Q: An arginine near the N terminus stands out at this site, reached by both chains of an antibody Fv. The target is a bacterial GIY-YIG domain-containing protein.

Target sequence: MVRQRSWSVYLVRCGDGALYTGITTDVSRRFAQHQQNGGKGAKYLRGKGPLQIVFKKEIGRRGLALRIERKIKRLSKGRKEELIEQDDMIKHMVTQAKEEPGSLACRA

Starting Fv: VH: QITLKESGPTLVKPTQTLTLTCTVSGFSLTSYNVHWIRQPPGKALEWLGVIEVTGKTYYNAAFMSRLTITKDNSKNQVVLTMNNMDPVDTATYYCAREDSVQGPLDYWGQGTLVTVSS VL: DIQMTQSPSSLSASVGDRVTITCKASQDIDSVLAWYQQKPGKAPKLLIYDASSRYTGVPDRFSGSGYGTDFTFTISSLQPEDIATYFCQQIDDVPYTFGQGTKLEIK

Co-folded model of the target and the binder:
């Protein structure tokens, strides 16, 4: 019986209202890294505080989480705001990503 | 300077328990996950398991019944324990650091050869 | 478990040659694949992660490509110091399996 190591997708709101999308195995720990001035956080987020986690969802294997991350990054800001507010949106995205042919989904 | 170093016995008899210690320097075990991998002579690398910064562990199912990975953050040590050793477990054993953002194994120890023989 | 099938198992090439090594995953692993170089008696060194990204300090003659199940590692102009065994590893799901390796020799 293999214990699965699970990846989550999350969104960070910046001080200017912008949204950053990431994946990690530990959202709280990754977010703490983003808040620290020490070089471990995302370069994009430096100086963009105050930062707030506004969305997180456990996805599963890393490849699937990465696919979801890419899909979210292509959304308009308005569609990302919908994602934050509507549980069904992320659930549908995950279902689609699992069912799509890998090469088609990955090339998008 | 980032280093990992494996230490422990080089010869183990069948049925005995192997204990290997990975001593790390140049980074903190509170910030990075550490994996154990082995390589039988002339064969492919086999992934054994990982211990995360939180102490959570994940093991290769093939070894899960006899494998334990623990750590002591204050001593900079990660410990592999493998019960009931068999001659087929003869291999070079490596510890390696997981990159915190990207997931690959960015620094490896030099490895230690463990021979399991009567 | 995800099996990684690497080919060829060995190859010989001349200095300056372009060298290509492939890995095939038994299931879709997106781009979550790393390439390592292992010289005799030494531990592996990370060269490529996420299929195509060079790790810090890795010469630009080393490159990777691929997506899904089929991945390629290339040395654009082989150098004498590139004699090694090269391994792929999938990092999609535990256990994080390796390819069986490709032993590269200079003619």
């Amino acid at each position: 019986m293999v214990r699965q190591r699970s990846w989550s997708v999350y969104l960070v709101r910046c001080g200017d209202g912008a949204l950053y999308t990431g994946i990690t195995t530990d959202v709280s720990r990754r977010f703490a890294q983003h808040q620290q001035n020490g070089g471990k956080g995302a370069k994009y987020l430096r100086g963009k505080g105050p930062l707030q986690i506004v969305f997180k969802k456990e996805i599963g294997r890393r490849g699937l989480a990465l696919r979801i991350e890419r899909k979210i990054k292509r959304l308009s800001k308005g569609r990302k705001e919908e994602l934050i507010e509507q549980d069904d949106m992320i659930k549908h995205m995950v279902t689609q990503a699992k069912e799509e042919p890998g090469s088609l989904a990955c090339r998008a | 300077q980032i280093t990992l170093k494996e230490s422990g016995p080089t010869l183990v008899k069948p049925t005995q328990t192997l204990t290997l210690t990975c001593t790390v320097s140049g980074f903190s075990l509170t910030s990075y996950n550490v994996h154990w991998i082995r390589q039988p002579p002339g064969k492919a690398l086999e992934w054994l398991g990982v211990i995360e910064v939180t102490g959570k562990t994940y093991y290769n199912a093939a070894f899960m019944s006899r494998l334990t990975i623990t750590k002591d953050n204050s001593k900079n040590q990660v410990v592999l324990t493998m019960n009931n050793m068999d001659p087929v477990d003869t291999a070079t054993y490596y510890c390696a650091r997981e990159d915190s953002v990207q997931g690959p194994l960015d620094y490896w120890g030099q490895g230690t050869l463990v021979t399991v023989s009567s | 478990d995800i099996q990684m099938t690497q080919s060829p198992s060995s190859l010989s090439a001349s200095v300056g040659d372009r060298v290509t090594i492939t890995c095939k995953a038994s299931q879709d692993i997106d781009s979550v694949l790393a390439w390592y170089q292992q010289k005799p008696g030494k531990a592996p060194k990370l060269l490529i992660y996420d299929a195509s990204s060079r790790y810090t300090g890795v010469p630009d003659r080393f490159s990777g490509s691929g997506y899904g199940t089929d991945f390629t590692f290339t040395i654009s102009s082989l150098q004498p110091e590139d004699i090694a065994t090269y391994f792929c590893q999938q990092i999609d799901d535990v256990p994080y399996t390796f390819g069986q390796g490709t032993k590269l020799e200079i003619k």

How are candidates judged?

A: Every verdict on binding rests on a computed assessment of a predicted structure, with nothing measured. Each candidate is compared with the reference, the best design so far. Numbering runs sequentially along each chain.

Q: What does heavy-chain Ser31Tyr do in CDR-H1?

A: The serine has no consistent target partner, and the candidate ranks about level. Tyrosine only grazes target Gln33, apparently too little to matter.

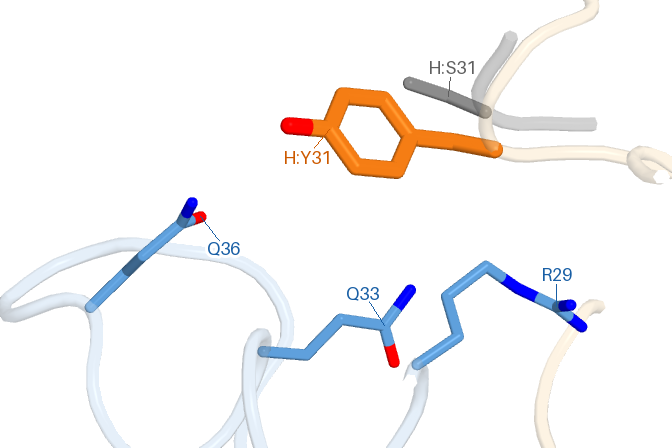
Heavy-chain Ser31Tyr, old side chain gray and new orange, with target Arg29, Gln33 and Gln36 in blue. In every panel, a dashed line is a polar contact in that particular model; a bond that most other predictions lack is treated as absent in the text.

Q: And light-chain Ser31Trp, in CDR-L1?

A: This serine brushes target Arg70. The candidate ranks far worse. No reliable pose emerges, so crowding by the large ring is only a possibility.

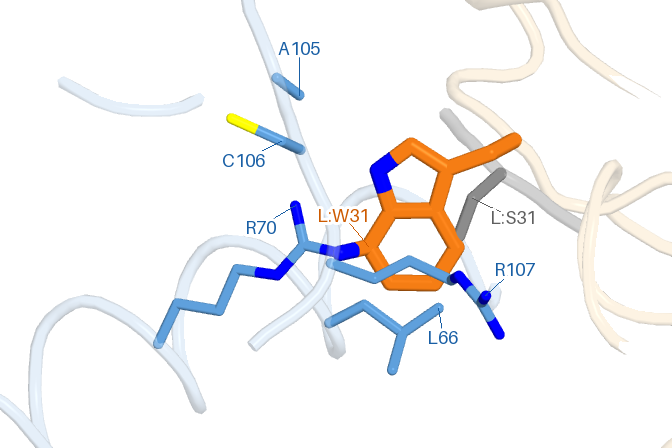
Light-chain Ser31Trp with target Leu66, Arg70, Ala105, Cys106 and Arg107.

Q: What about light-chain Val32Leu next door?

A: Valine rests against target Arg62. With leucine, predicted affinity decreases. The longer side chain may fit poorly, but the pose is too uncertain to tell.

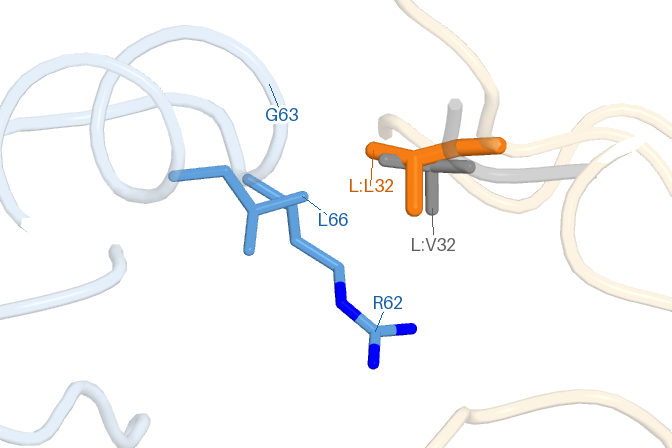
Light-chain Val32Leu with target Arg62, Gly63 and Leu66.

Q: How does light-chain Tyr96Leu fare in CDR-L3?

A: Tyrosine hydrogen-bonds to target Arg5. The ranking hardly moves, so the start remains the reference. Leucine makes no lasting contact, but light-chain Val94 now leans on that arginine and heavy-chain Ser31 hydrogen-bonds to target Lys40, perhaps compensating.

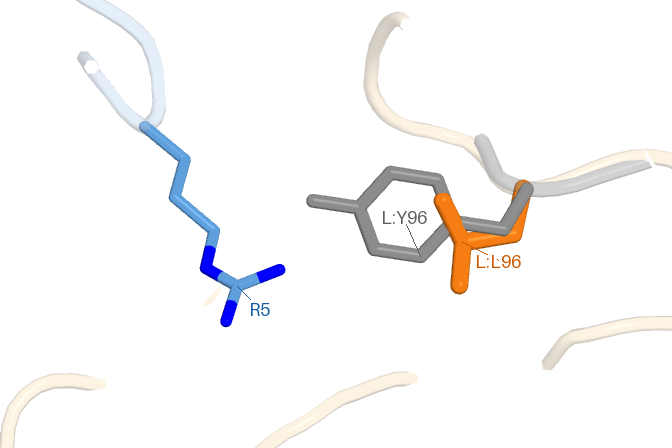
Light-chain Tyr96Leu with target Arg5.

Q: What comes of heavy-chain Thr54Ser, in CDR-H2?

A: Threonine just reaches target Asp26. This candidate ranks higher and becomes the reference. Serine, a methyl group smaller, has no regular target partner, so the contacts leave the gain unexplained.

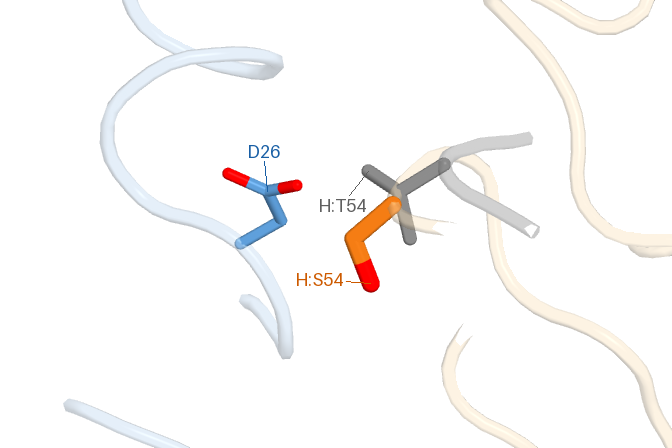
Heavy-chain Thr54Ser with target Asp26.

Q: And heavy-chain Ser100Glu, in CDR-H3?

A: Serine hydrogen-bonds to target Gln33. Predicted affinity increases, and the substitution is carried forward. Glutamate only skims target Lys40, with no salt bridge, though its negative charge may suit this basic surface.

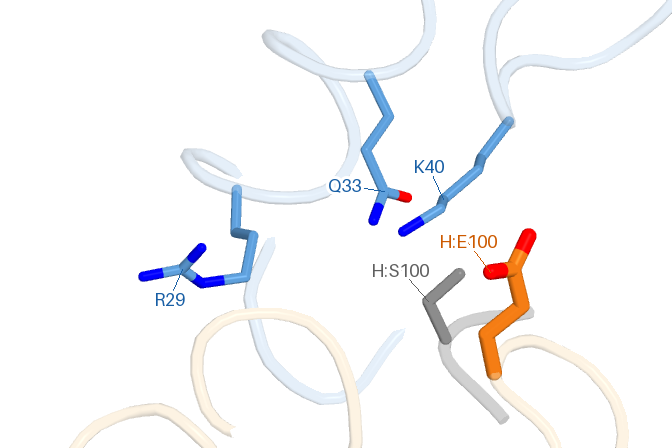
Heavy-chain Ser100Glu with target Arg29, Gln33 and Lys40.

Q: What happens with light-chain Asp92Phe, in CDR-L3?

A: Aspartate lies against target Arg61, forms a salt bridge with it, and hydrogen-bonds to the backbone of target Arg62 and Gly63. The modelled interface deteriorates sharply. Phenylalanine merely grazes target Arg61 and Gly63, and light-chain Asp28 loses its salt bridge to target Arg67. Contacts also shift around the target's N terminus. A nonpolar ring probably cannot replace the polar network.

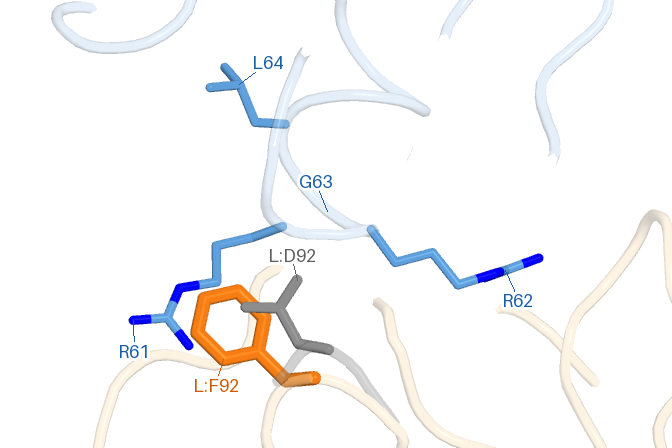
Light-chain Asp92Phe with target Arg61, Arg62, Gly63 and Leu64.

Q: What about light-chain Asp30Thr, in CDR-L1?

A: This aspartate sits against target Gly63 and forms salt bridges with target Arg67 and Arg70. The candidate is predicted to bind more weakly. Threonine keeps only the glycine contact, and light-chain Tyr67 loses its hydrogen bond to target Arg70. The missing charge beside this helix is the likely cause.

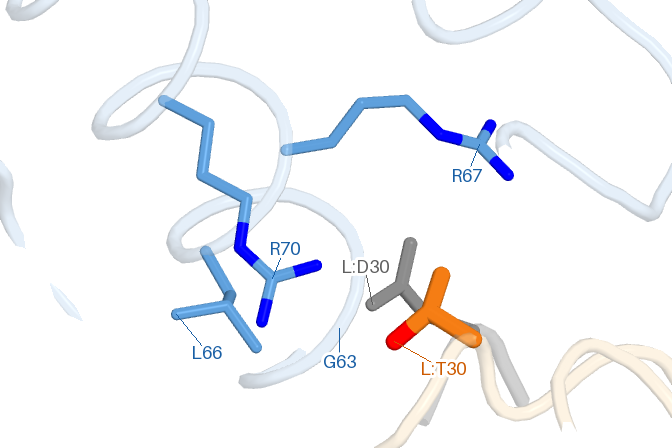
Light-chain Asp30Thr with target Gly63, Leu66, Arg67 and Arg70.

Q: Where does heavy-chain Gln102Asn, in CDR-H3, rank?

A: Glutamine has a backbone hydrogen bond with target Arg62. The candidate roughly ties with the reference, which stays. Asparagine keeps that bond, suggesting that side-chain length matters little to it.

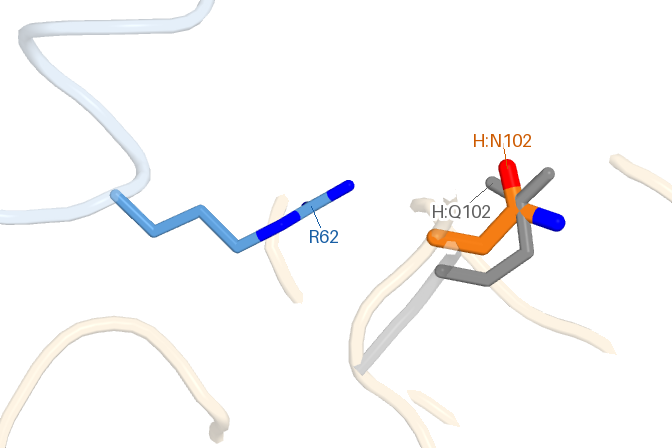
Heavy-chain Gln102Asn with target Arg62.

Q: And light-chain Ile91Val, in CDR-L3?

A: Isoleucine makes glancing contact with target Arg62. Predicted affinity is essentially unchanged, and the reference stands. Valine's contact is equally faint, so trimming a carbon seems to alter little.

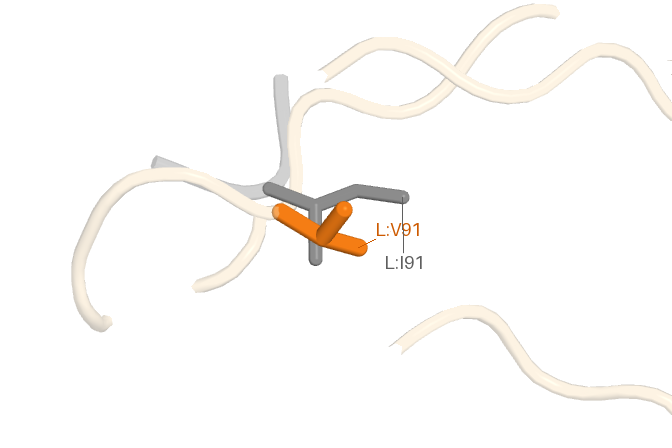
Light-chain Ile91Val, with no target residue near enough to draw.

Q: What does light-chain Ser31Tyr do?

A: In the current reference, this serine lightly touches target Leu66 and Arg70. The candidate ranks lower. Tyrosine packs against the leucine and hydrogen-bonds to the arginine, which does not explain the drop. Taken with tryptophan, it suggests that large rings are poorly accommodated here.

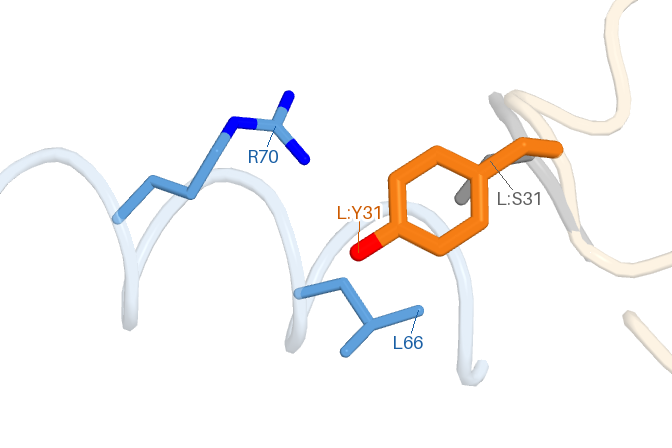
Light-chain Ser31Tyr with target Leu66 and Arg70.

Q: How about light-chain Asp93Val, in CDR-L3?

A: Aspartate rests on target Arg61 without a salt bridge. The ranking holds about steady, and the substitution is not kept. Valine preserves the packing while contacts shift elsewhere, so charge appears dispensable here.

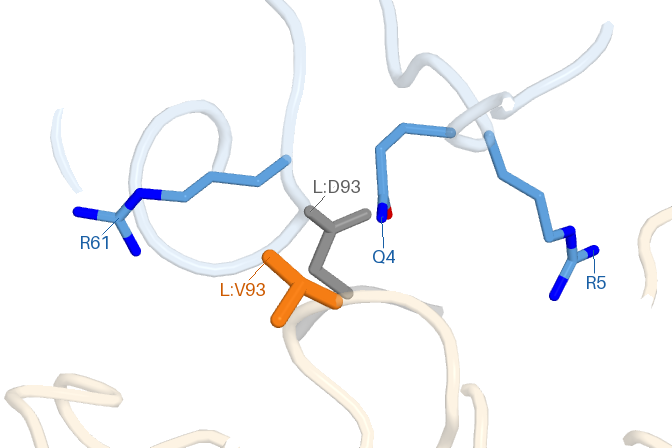
Light-chain Asp93Val with target Gln4, Arg5 and Arg61.

Q: And light-chain Asp92Trp?

A: The aspartate still pairs with target Arg61 and bonds to the backbone just beyond. Predicted affinity decreases greatly. Tryptophan lies against target Arg61 and Gly63, but the position's polar bonds vanish, as does the bridge from light-chain Asp28 to target Arg67. As with phenylalanine, bulk seems a poor exchange for that network.

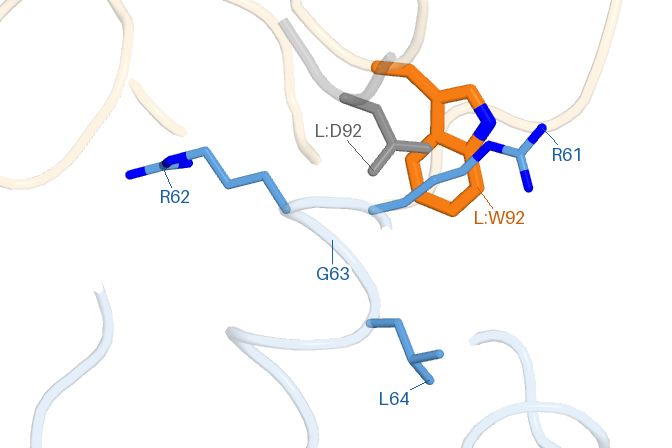
Light-chain Asp92Trp with target Arg61, Arg62, Gly63 and Leu64.

Q: What follows from light-chain Asp28Trp, in CDR-L1?

A: Aspartate forms that salt bridge with target Arg67. The candidate ranks about the same, leaving the reference in place. Tryptophan gains a backbone hydrogen bond with target Arg61 and packing against target Gly102. These may offset losing its own bridge and that between light-chain Asp30 and target Arg70.

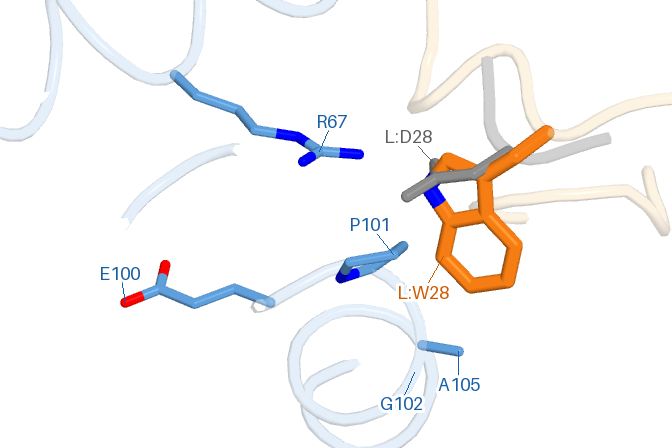
Light-chain Asp28Trp with target Arg67, Glu100, Pro101, Gly102 and Ala105.

Q: What about light-chain Ile91Asp?

A: Isoleucine still only brushes target Arg62. The modelled interface improves, making this the reference. Aspartate forms a salt bridge with that arginine, and heavy-chain Glu52 gains a hydrogen bond to target Thr25. Since valine makes little difference, charge is a likelier explanation than smaller size.

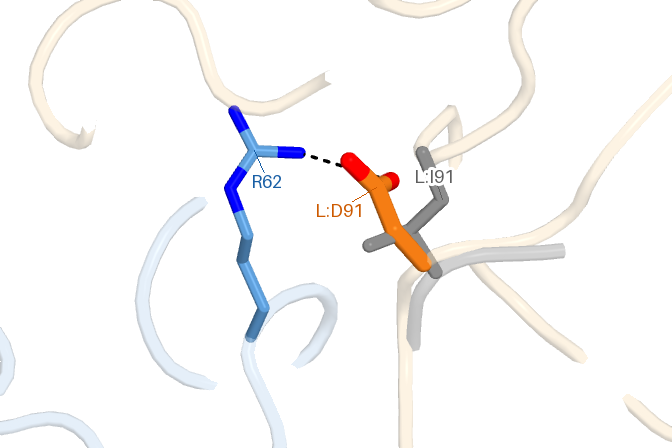
Light-chain Ile91Asp with target Arg62.

Q: Which design ranks best overall?

A: The one combining heavy-chain Thr54Ser and Ser100Glu with light-chain Ile91Asp. It ranks far better than the start, with moderate confidence in its predicted interface.

Its sequence: VH: QITLKESGPTLVKPTQTLTLTCTVSGFSLTSYNVHWIRQPPGKALEWLGVIEVSGKTYYNAAFMSRLTITKDNSKNQVVLTMNNMDPVDTATYYCAREDEVQGPLDYWGQGTLVTVSS VL: DIQMTQSPSSLSASVGDRVTITCKASQDIDSVLAWYQQKPGKAPKLLIYDASSRYTGVPDRFSGSGYGTDFTFTISSLQPEDIATYFCQQDDDVPYTFGQGTKLEIK

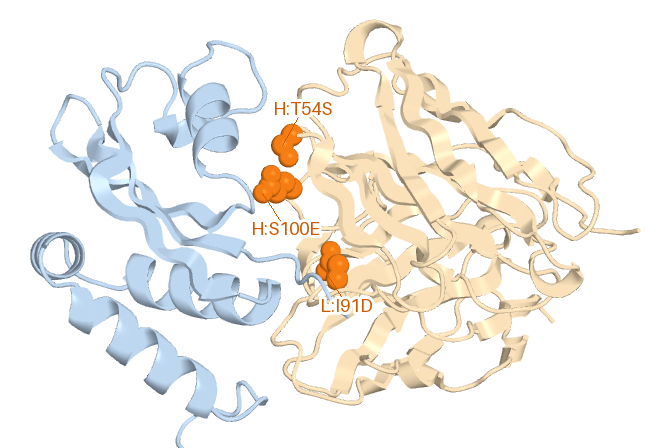
The final complex, target pale blue and binder pale orange, with side chains differing from the start as orange spheres.

Q: What does this target want from a binder?

A: The predictions favor well-placed acids facing its arginines. Light-chain Asp92 engages target Arg61 and the adjoining backbone, light-chain Asp91 and Asp50 pair with target Arg62, and light-chain Asp30 meets target Arg67 and Arg70. Heavy-chain Glu52 and Glu98 hold target Arg5, with heavy-chain Tyr58 packed alongside, though no candidate tests these three or light-chain Asp50.

They also favor serine at heavy-chain 54 and glutamate at heavy-chain 100, for less clear reasons. Light-chain 28, 93 and 96 and heavy-chain 102 tolerate the substitutions tried. The predictions weigh against aromatic rings at light-chain 31 or 92, leucine at light-chain 32, and giving up the acid at light-chain 30.